An arginine projects from a short helix on the target, an excisionase-family DNA-binding protein from Geodermatophilus. Around it lie a proline, small side chains, a tyrosine and further arginines, all facing an 88-residue minibinder.

Target sequence: MTSTTGRSSASDLMTLAETAAYLRTPVATLRYWRHLGEGPAGFRLGRRVMFKRADVDAWLDARRRTETH

Starting binder: SEEEEDGSPGQPVREVQELTRVVEALAKELLAKRAQGDEKAVRRLFRQIMDYRRQALYFKEEAVRKGYGVEEAKEAMQKLERIIKAVQ

Here is the predicted structure of the unmutated complex.
Amino acid sequence: MTSTTGRSSASDLMTLAETAAYLRTPVATLRYWRHLGEGPAGFRLGRRVMFKRADVDAWLDARRRTETH
Amino acid sequence: SEEEEDGSPGQPVREVQELTRVVEALAKELLAKRAQGDEKAVRRLFRQIMDYRRQALYFKEEAVRKGYGVEEAKEAMQKLERIIKAVQ
């Protein structure tokens, strides 16, 4: 029996502000990473940038594995 | 909303102002950790502050390039620099 919430990670879209809150970073930092070509993968939807939660999670996992400190 | 709009004229100014507030909060935490003798935390917090300074400088320069909110961006950046000097 599938979960009653039935959520798909592909359908979980987040705004820039929601993504920054999710990562516990300033919005400015997320924008800065994007200007550098870094940070979680996002895409433009009109004049806004949107993020799939799954892509943000994948980026987080990759970042943790490559942290050398 | 206009805050979420990518590339708006006022975006760089708002980013500098946000980062200055973040640096102010981190500086307070740094002073508390220094008072506790937690020098590892002090070094970590100072590295974070300097990283945010670099980001704020990027957005201040962007405000200058765009010619919008230049004085406000410079004022916020100057406050950020004063905070850093106070905790160095």
């Amino acid at each position: 029996m599938t979960s009653t919430t039935g959520r798909s990670s592909a359908s979980d879209l987040m705004t820039l502000a929601e993504t920054a809150a999710y990562l516990r970073t300033p919005v400015a930092t997320l924008r800065y990473w994007r200007h550098l070509g870094e940070g979680p993968a996002g895409f433009r939807l009109g004049r806004r940038v949107m993020f799939k939660r799954a892509d943000v999670d994948a980026w987080l996992d990759a970042r943790r594995r490559t942290e050398t400190h | 909303s206009e805050e979420e709009e990518d590339g708006s004229p006022g975006q760089p100014v708002r980013e500098v102002q946000e980062l200055t507030r973040v640096v102010e909060a981190l500086a307070k935490e740094l002073l508390a950790k220094r008072a506790q003798g937690d020098e590892k935390a002090v070094r970590r917090l100072f590295r974070q502050i300097m990283d945010y300074r670099r980001q704020a400088l990027y957005f201040k320069e962007e405000a200058v390039r765009k010619g919008y909110g230049v004085e406000e961006a410079k004022e916020a950046m100057q406050k950020l620099e004063r905070i850093i000097k106070a905790v160095q």

That arginine is the target's R31. The binder approaches with an acidic N-terminal loop and with helices 1 and 2. Each step makes swaps in the template, the best design so far. Structures and binding effects are all computed, so however plausible, they remain unmeasured.

## Step 1: Positions 11 and 15

What do Q11V and E15D do in the binder's first helix?

Result: Predicted affinity is higher, and both swaps enter the template. V11 gives up glutamine's hydrogen bond to target R31, while the shorter D15 keeps the salt bridge to R31 and the contact with target A28. The binder shifts, shedding some loop interactions. These contacts do not explain the gain, and neither swap can be credited alone.

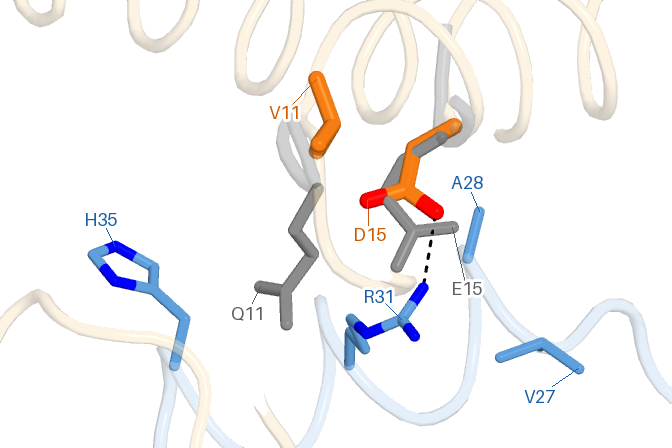
E15D and Q11V near target A28 and R31, with old side chains gray, new ones orange and target residues blue. Dashes in these pictures mark polar contacts in a single prediction; the text goes by what most predictions agree on, which may be fewer bonds.

## Step 2: Position 5

Does shortening a loop acid with E5D matter?

Result: Predicted affinity is about the same, and the template stays. E5 forms a salt bridge with target R34 and touches V49. D5 instead pairs with target R31, meets L16 and makes backbone hydrogen bonds with R47 and V49, apparently an even trade.

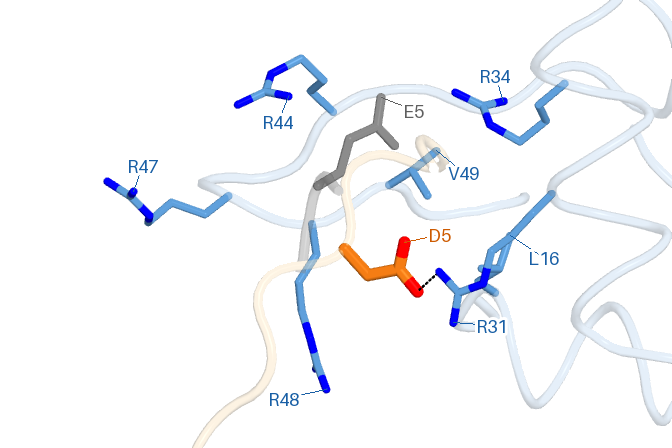
E5D among target L16, R31, R34, R47 and V49.

## Step 3: Positions 5 and 22

How does the binder fare with E5W in the loop and V22M in helix 1?

Result: Little changes in predicted affinity, so neither swap is kept. W5 loses the salt bridge to target R34 and only grazes R47, while M22 rests on target P26 as valine does. That salt bridge seems dispensable here.

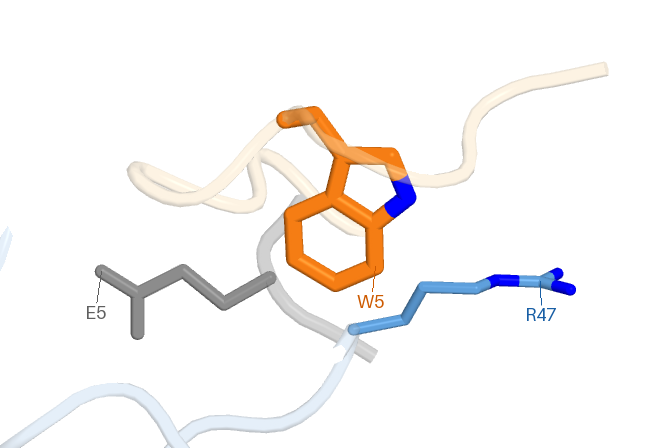
E5W beside target R47, with the old binder overlaid on the new pose.

## Step 4: Positions 18 and 22

What follows from shrinking helix 1 side chains with E18D and V22S?

Result: Predicted affinity is lower, and the template stands. E18 lies against target P26 and V27 and hydrogen-bonds to the backbone of V27 and A28, where a helix begins and amide groups are exposed. D18 makes no lasting contact, probably for lack of reach, and polar S22 scarcely meets P26. Either loss could be responsible.

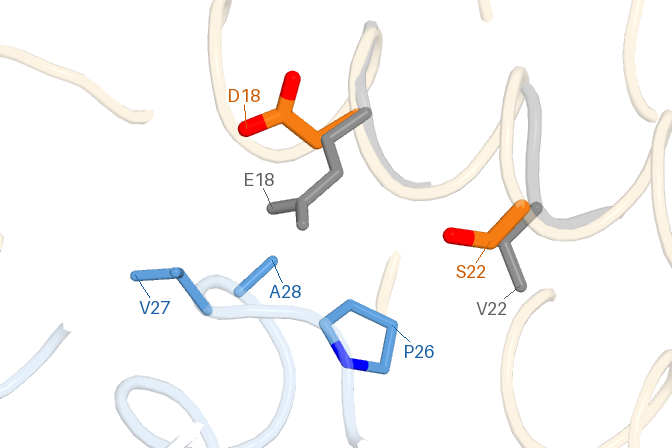
E18D and V22S near target P26, V27 and A28.

## Step 5: Positions 9 and 59

What about P9L in the loop with F59M in helix 2?

Result: The pair leaves predicted affinity roughly unchanged and is dropped. L9 loses proline's faint contact with target R31. M59 covers target R31 and Y32 as phenylalanine does, but exchanges A28 for H35 as the binder shifts. A flexible nonpolar chain appears able to replace the ring.

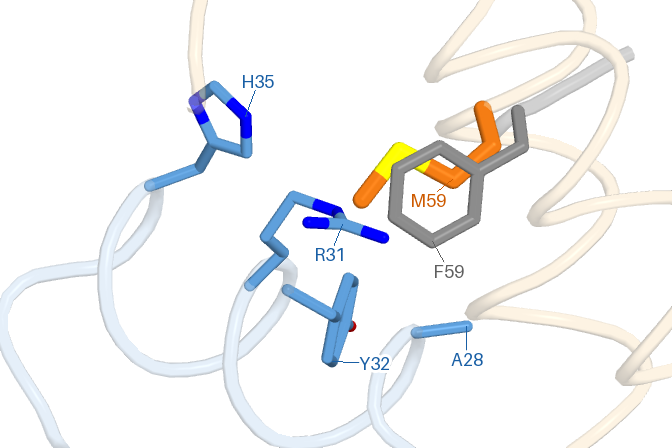
F59M among target A28, R31, Y32 and H35.

## Step 6: Positions 15 and 22

What happens when D15E restores the original acid alongside V22I?

Result: Predicted affinity is lower, so both are discarded. E15 still bridges to target R31, and I22 still meets target P26. The binder shifts, recovering loop interactions, but its E18 and L19 leave P26, and E18 loses its hydrogen bond to target V27. Those helix contacts may matter more than the ones regained.

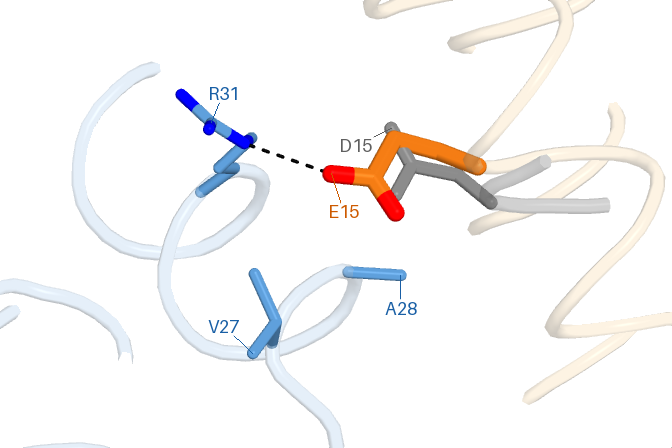
D15E beside target V27, A28 and R31.

## Step 7: Position 15

How does an aromatic ring do here, with D15W?

Result: Predicted affinity is far lower, and D15 stays. Tryptophan spreads over target V27, A28 and R31 but cannot form aspartate's salt bridge to R31. This isolated swap suggests that the position needs negative charge, small size or both.

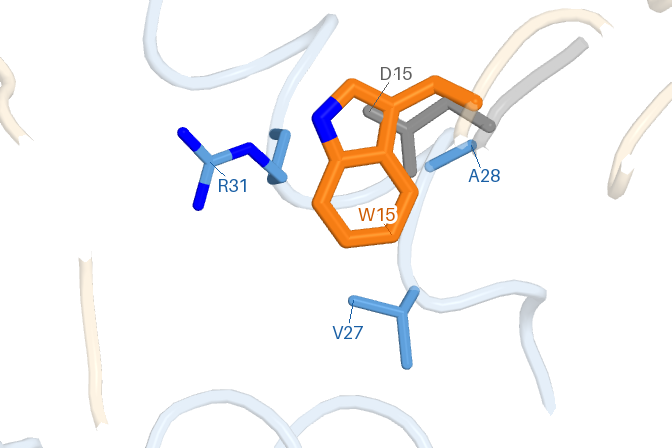
D15W against target V27, A28 and R31.

## Step 8: Positions 7 and 68

What comes of G7L and Y68P, both in binder loops?

Result: Predicted affinity holds about level, and the template is unchanged. G7 brushes target R47, whereas L7 has no consistent partner. Position 68 makes no steady contact with either side chain. Both swaps restrict the backbone, and their separate effects could be small or could cancel.

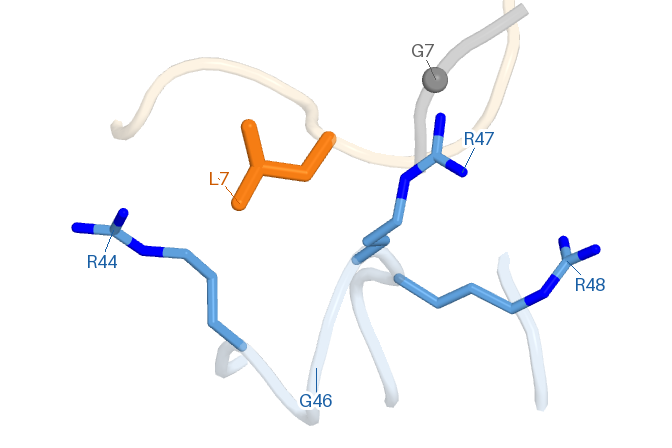
G7L near target R44, R47 and R48, with the old binder overlaid on the new pose.

## Step 9: Positions 19 and 55

What is the effect of L19F in helix 1 with Q55I in helix 2?

Result: Predicted affinity is much lower, and neither is adopted. In the template, L19 sits on target P26 and A28, while Q55 hydrogen-bonds to target T29 and leans on Y32. The variant cannot be placed reliably. A ring may crowd position 19, and isoleucine cannot supply that hydrogen bond, but the causes are inseparable.

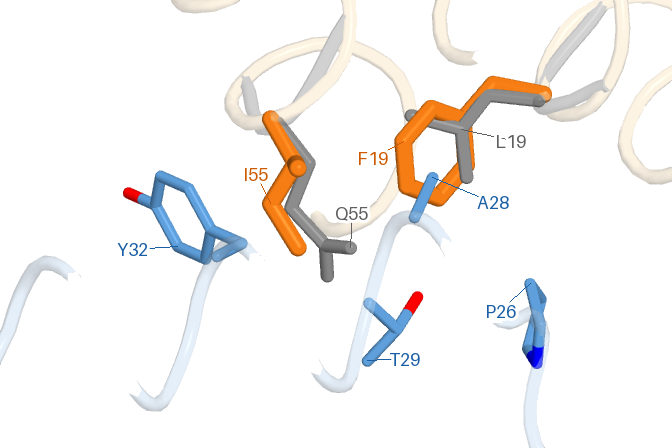
L19F and Q55I overlaid on the template's pose near target P26, A28, T29 and Y32.

## Step 10: Position 54

What does R54Y do in helix 2?

Result: This swap makes predicted affinity far lower, so R54 remains. The arginine only skims target Y32, yet with tyrosine no dependable binding arrangement emerges. So light a contact does not explain the loss; an effect on the binder's own structure is possible.

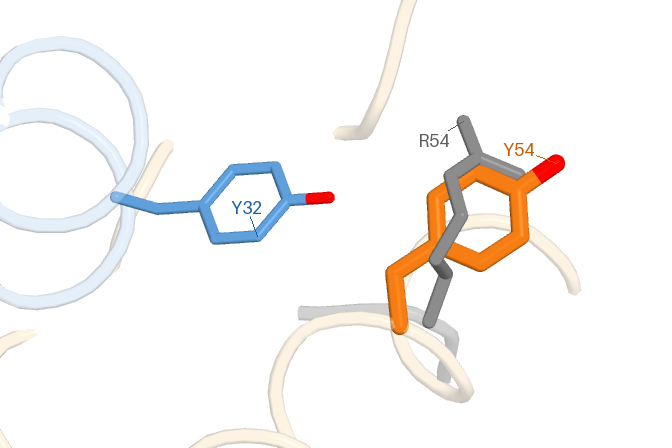
R54Y overlaid on the template's pose beside target Y32.

## Step 11: Positions 5 and 15

How does D15E fare when paired with E5L?

Result: Predicted affinity is lower, and the template is retained. L5 trades the salt bridge to target R34 for contact with R47 and R48. E15 keeps its bridge to target R31, and the binder shifts. D15E is common to this step and step 6, which suggests, without isolating it, that aspartate fits better.

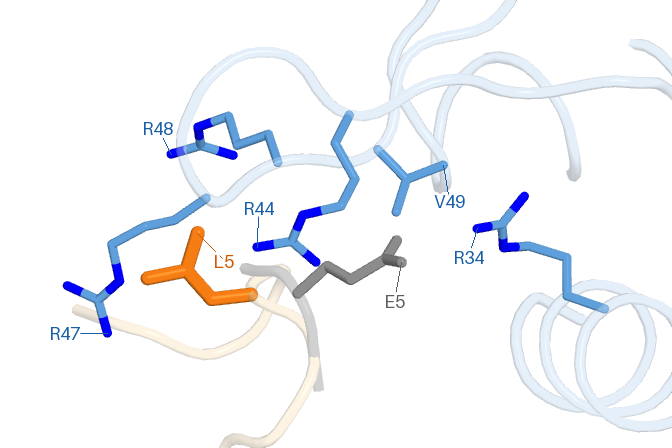
E5L among target R34, R47, R48 and V49.

## Step 12: Position 7

What does G7L do by itself?

Result: Predicted affinity is higher, and L7 joins the template. Like glycine, it only brushes target R47, but binder V11 and D15 now settle against target R31. Leucine may help by limiting the loop's flexibility. Y68P presumably masks this benefit in step 8.

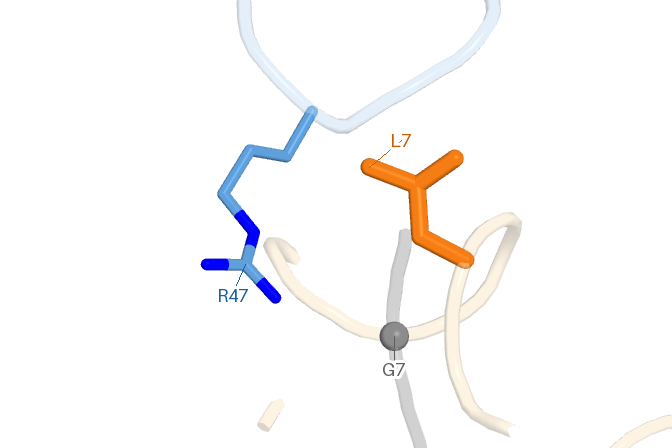
G7L beside target R47.

## Step 13: Positions 7 and 55

What happens with L7Y in the loop and Q55M in helix 2?

Result: Predicted affinity is far lower, and the template keeps L7 and Q55. No trustworthy placement is found for the variant. Methionine lacks the amide that bonds Q55 to target T29, echoing step 9, although the bulkier Y7 could also be responsible.

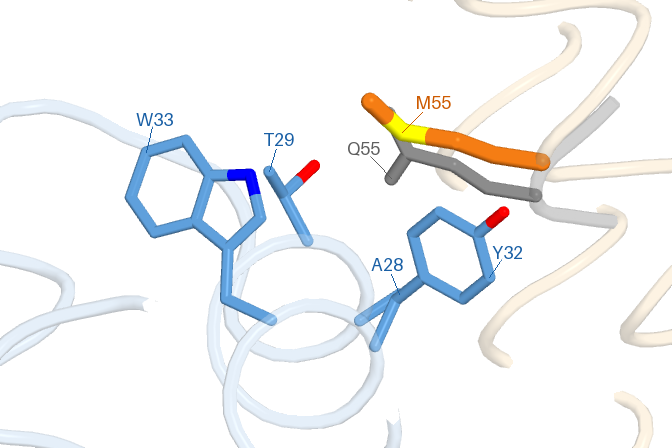
Q55M near target A28, T29, Y32 and W33.

## Step 14: Position 3

Does removing a charge near the binder's N-terminus with E3Q matter?

Result: Predicted affinity hardly moves, and E3 stays. Glutamate makes only glancing contact with target R47 and R48, and glutamine has no regular partner. This charge seems to contribute little.

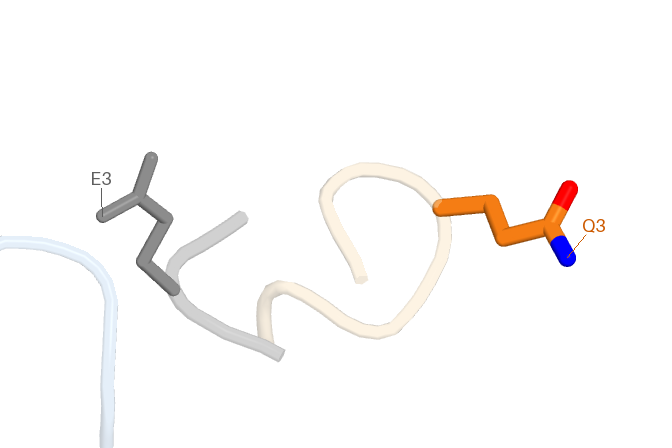
E3Q with the old binder overlaid on the new pose, and no target residue near enough to draw.

## Step 15: Positions 5 and 54

What do the conservative swaps E5D and R54K do together?

Result: Predicted affinity is higher, and both pass into the template. E5, which by now merely grazes target L16, gives way to a D5 that lies against target R47 and forms a salt bridge with it. K54 skims target Y32 just as arginine does. The new bridge is a plausible cause, but E5D alone is neutral on the earlier template in step 2, so credit remains uncertain.

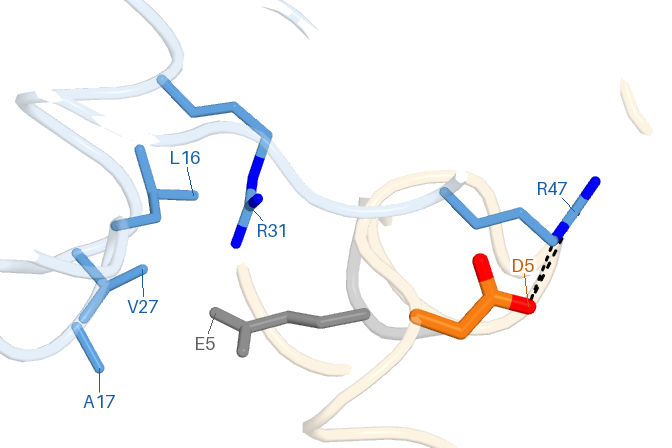
E5D among target L16, R31 and R47.

## Step 16: Positions 7 and 54

How does the binder respond to the smaller residues of L7V and K54G?

Result: Predicted affinity is much lower, so the template stands. Its L7 now rests on target R44 and R47, and its K54 lightly touches target Y32; the variant has no reliable placement. Valine may reach the arginines poorly, and glycine may destabilize helix 2.

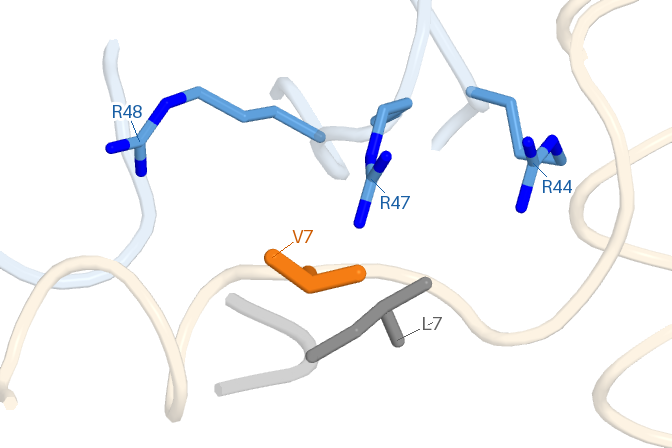
L7V near target R44, R47 and R48.

## Step 17: Position 18

What if E18Q keeps the length but removes the charge?

Result: Predicted affinity is essentially unchanged, and E18 is retained. Q18 keeps the contact with target P26 and the hydrogen bond to A28's backbone, though it loses V27, and binder L19 leaves P26. Together with step 4, this suggests that reach and hydrogen bonding matter more here than charge.

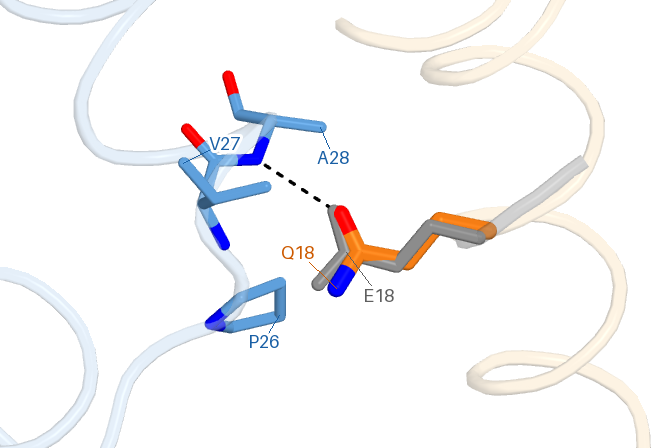
Q18 from the E18Q swap beside target P26, V27 and A28.

## What this target wants

The best design comes from step 15 and carries E5D, G7L, Q11V, E15D and R54K. Its predicted affinity is far higher than the starting binder's, and its interface is modelled with confidence.

Final binder: SEEEDDLSPGVPVRDVQELTRVVEALAKELLAKRAQGDEKAVRRLFRQIMDYRKQALYFKEEAVRKGYGVEEAKEAMQKLERIIKAVQ

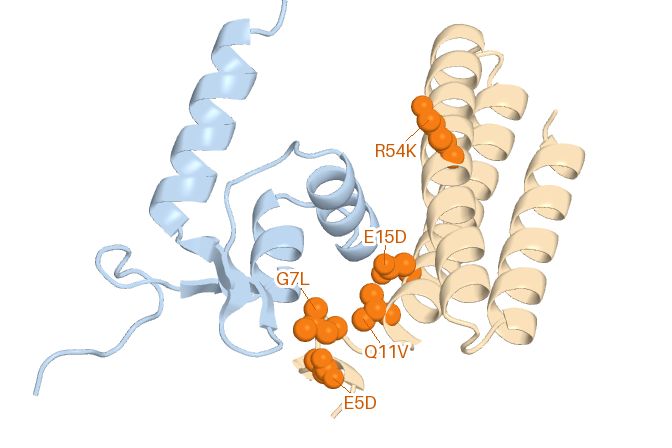
The final complex, with the target pale blue, the binder pale orange and changed side chains as orange spheres.

The predictions favor short acids facing the target's arginines: binder D15 and D6 pair with R31, and D5 with R47. D6, never varied, also hydrogen-bonds to the target backbone at R47 and V49. Leucine suits binder position 7, against target R44 and R47, while V11 rests on R31.

Around target P26 and A28, they favor a long hydrogen-bond acceptor at binder position 18 and moderate nonpolar side chains, L19 and V22. On helix 2, they favor keeping Q55 for target T29, a nonpolar residue at 59 over target R31 and Y32, and lysine or arginine at 54. Binder Y52 and Y58, both untested, meet target P26 and H35 respectively.

The clearest swaps to avoid are tryptophan at binder position 15 and tyrosine at 54. Evidence from paired swaps also cautions against lengthening D15, shrinking 18 and 22 together, placing rings at 7 or 19, removing Q55's amide, or combining valine at 7 with glycine at 54.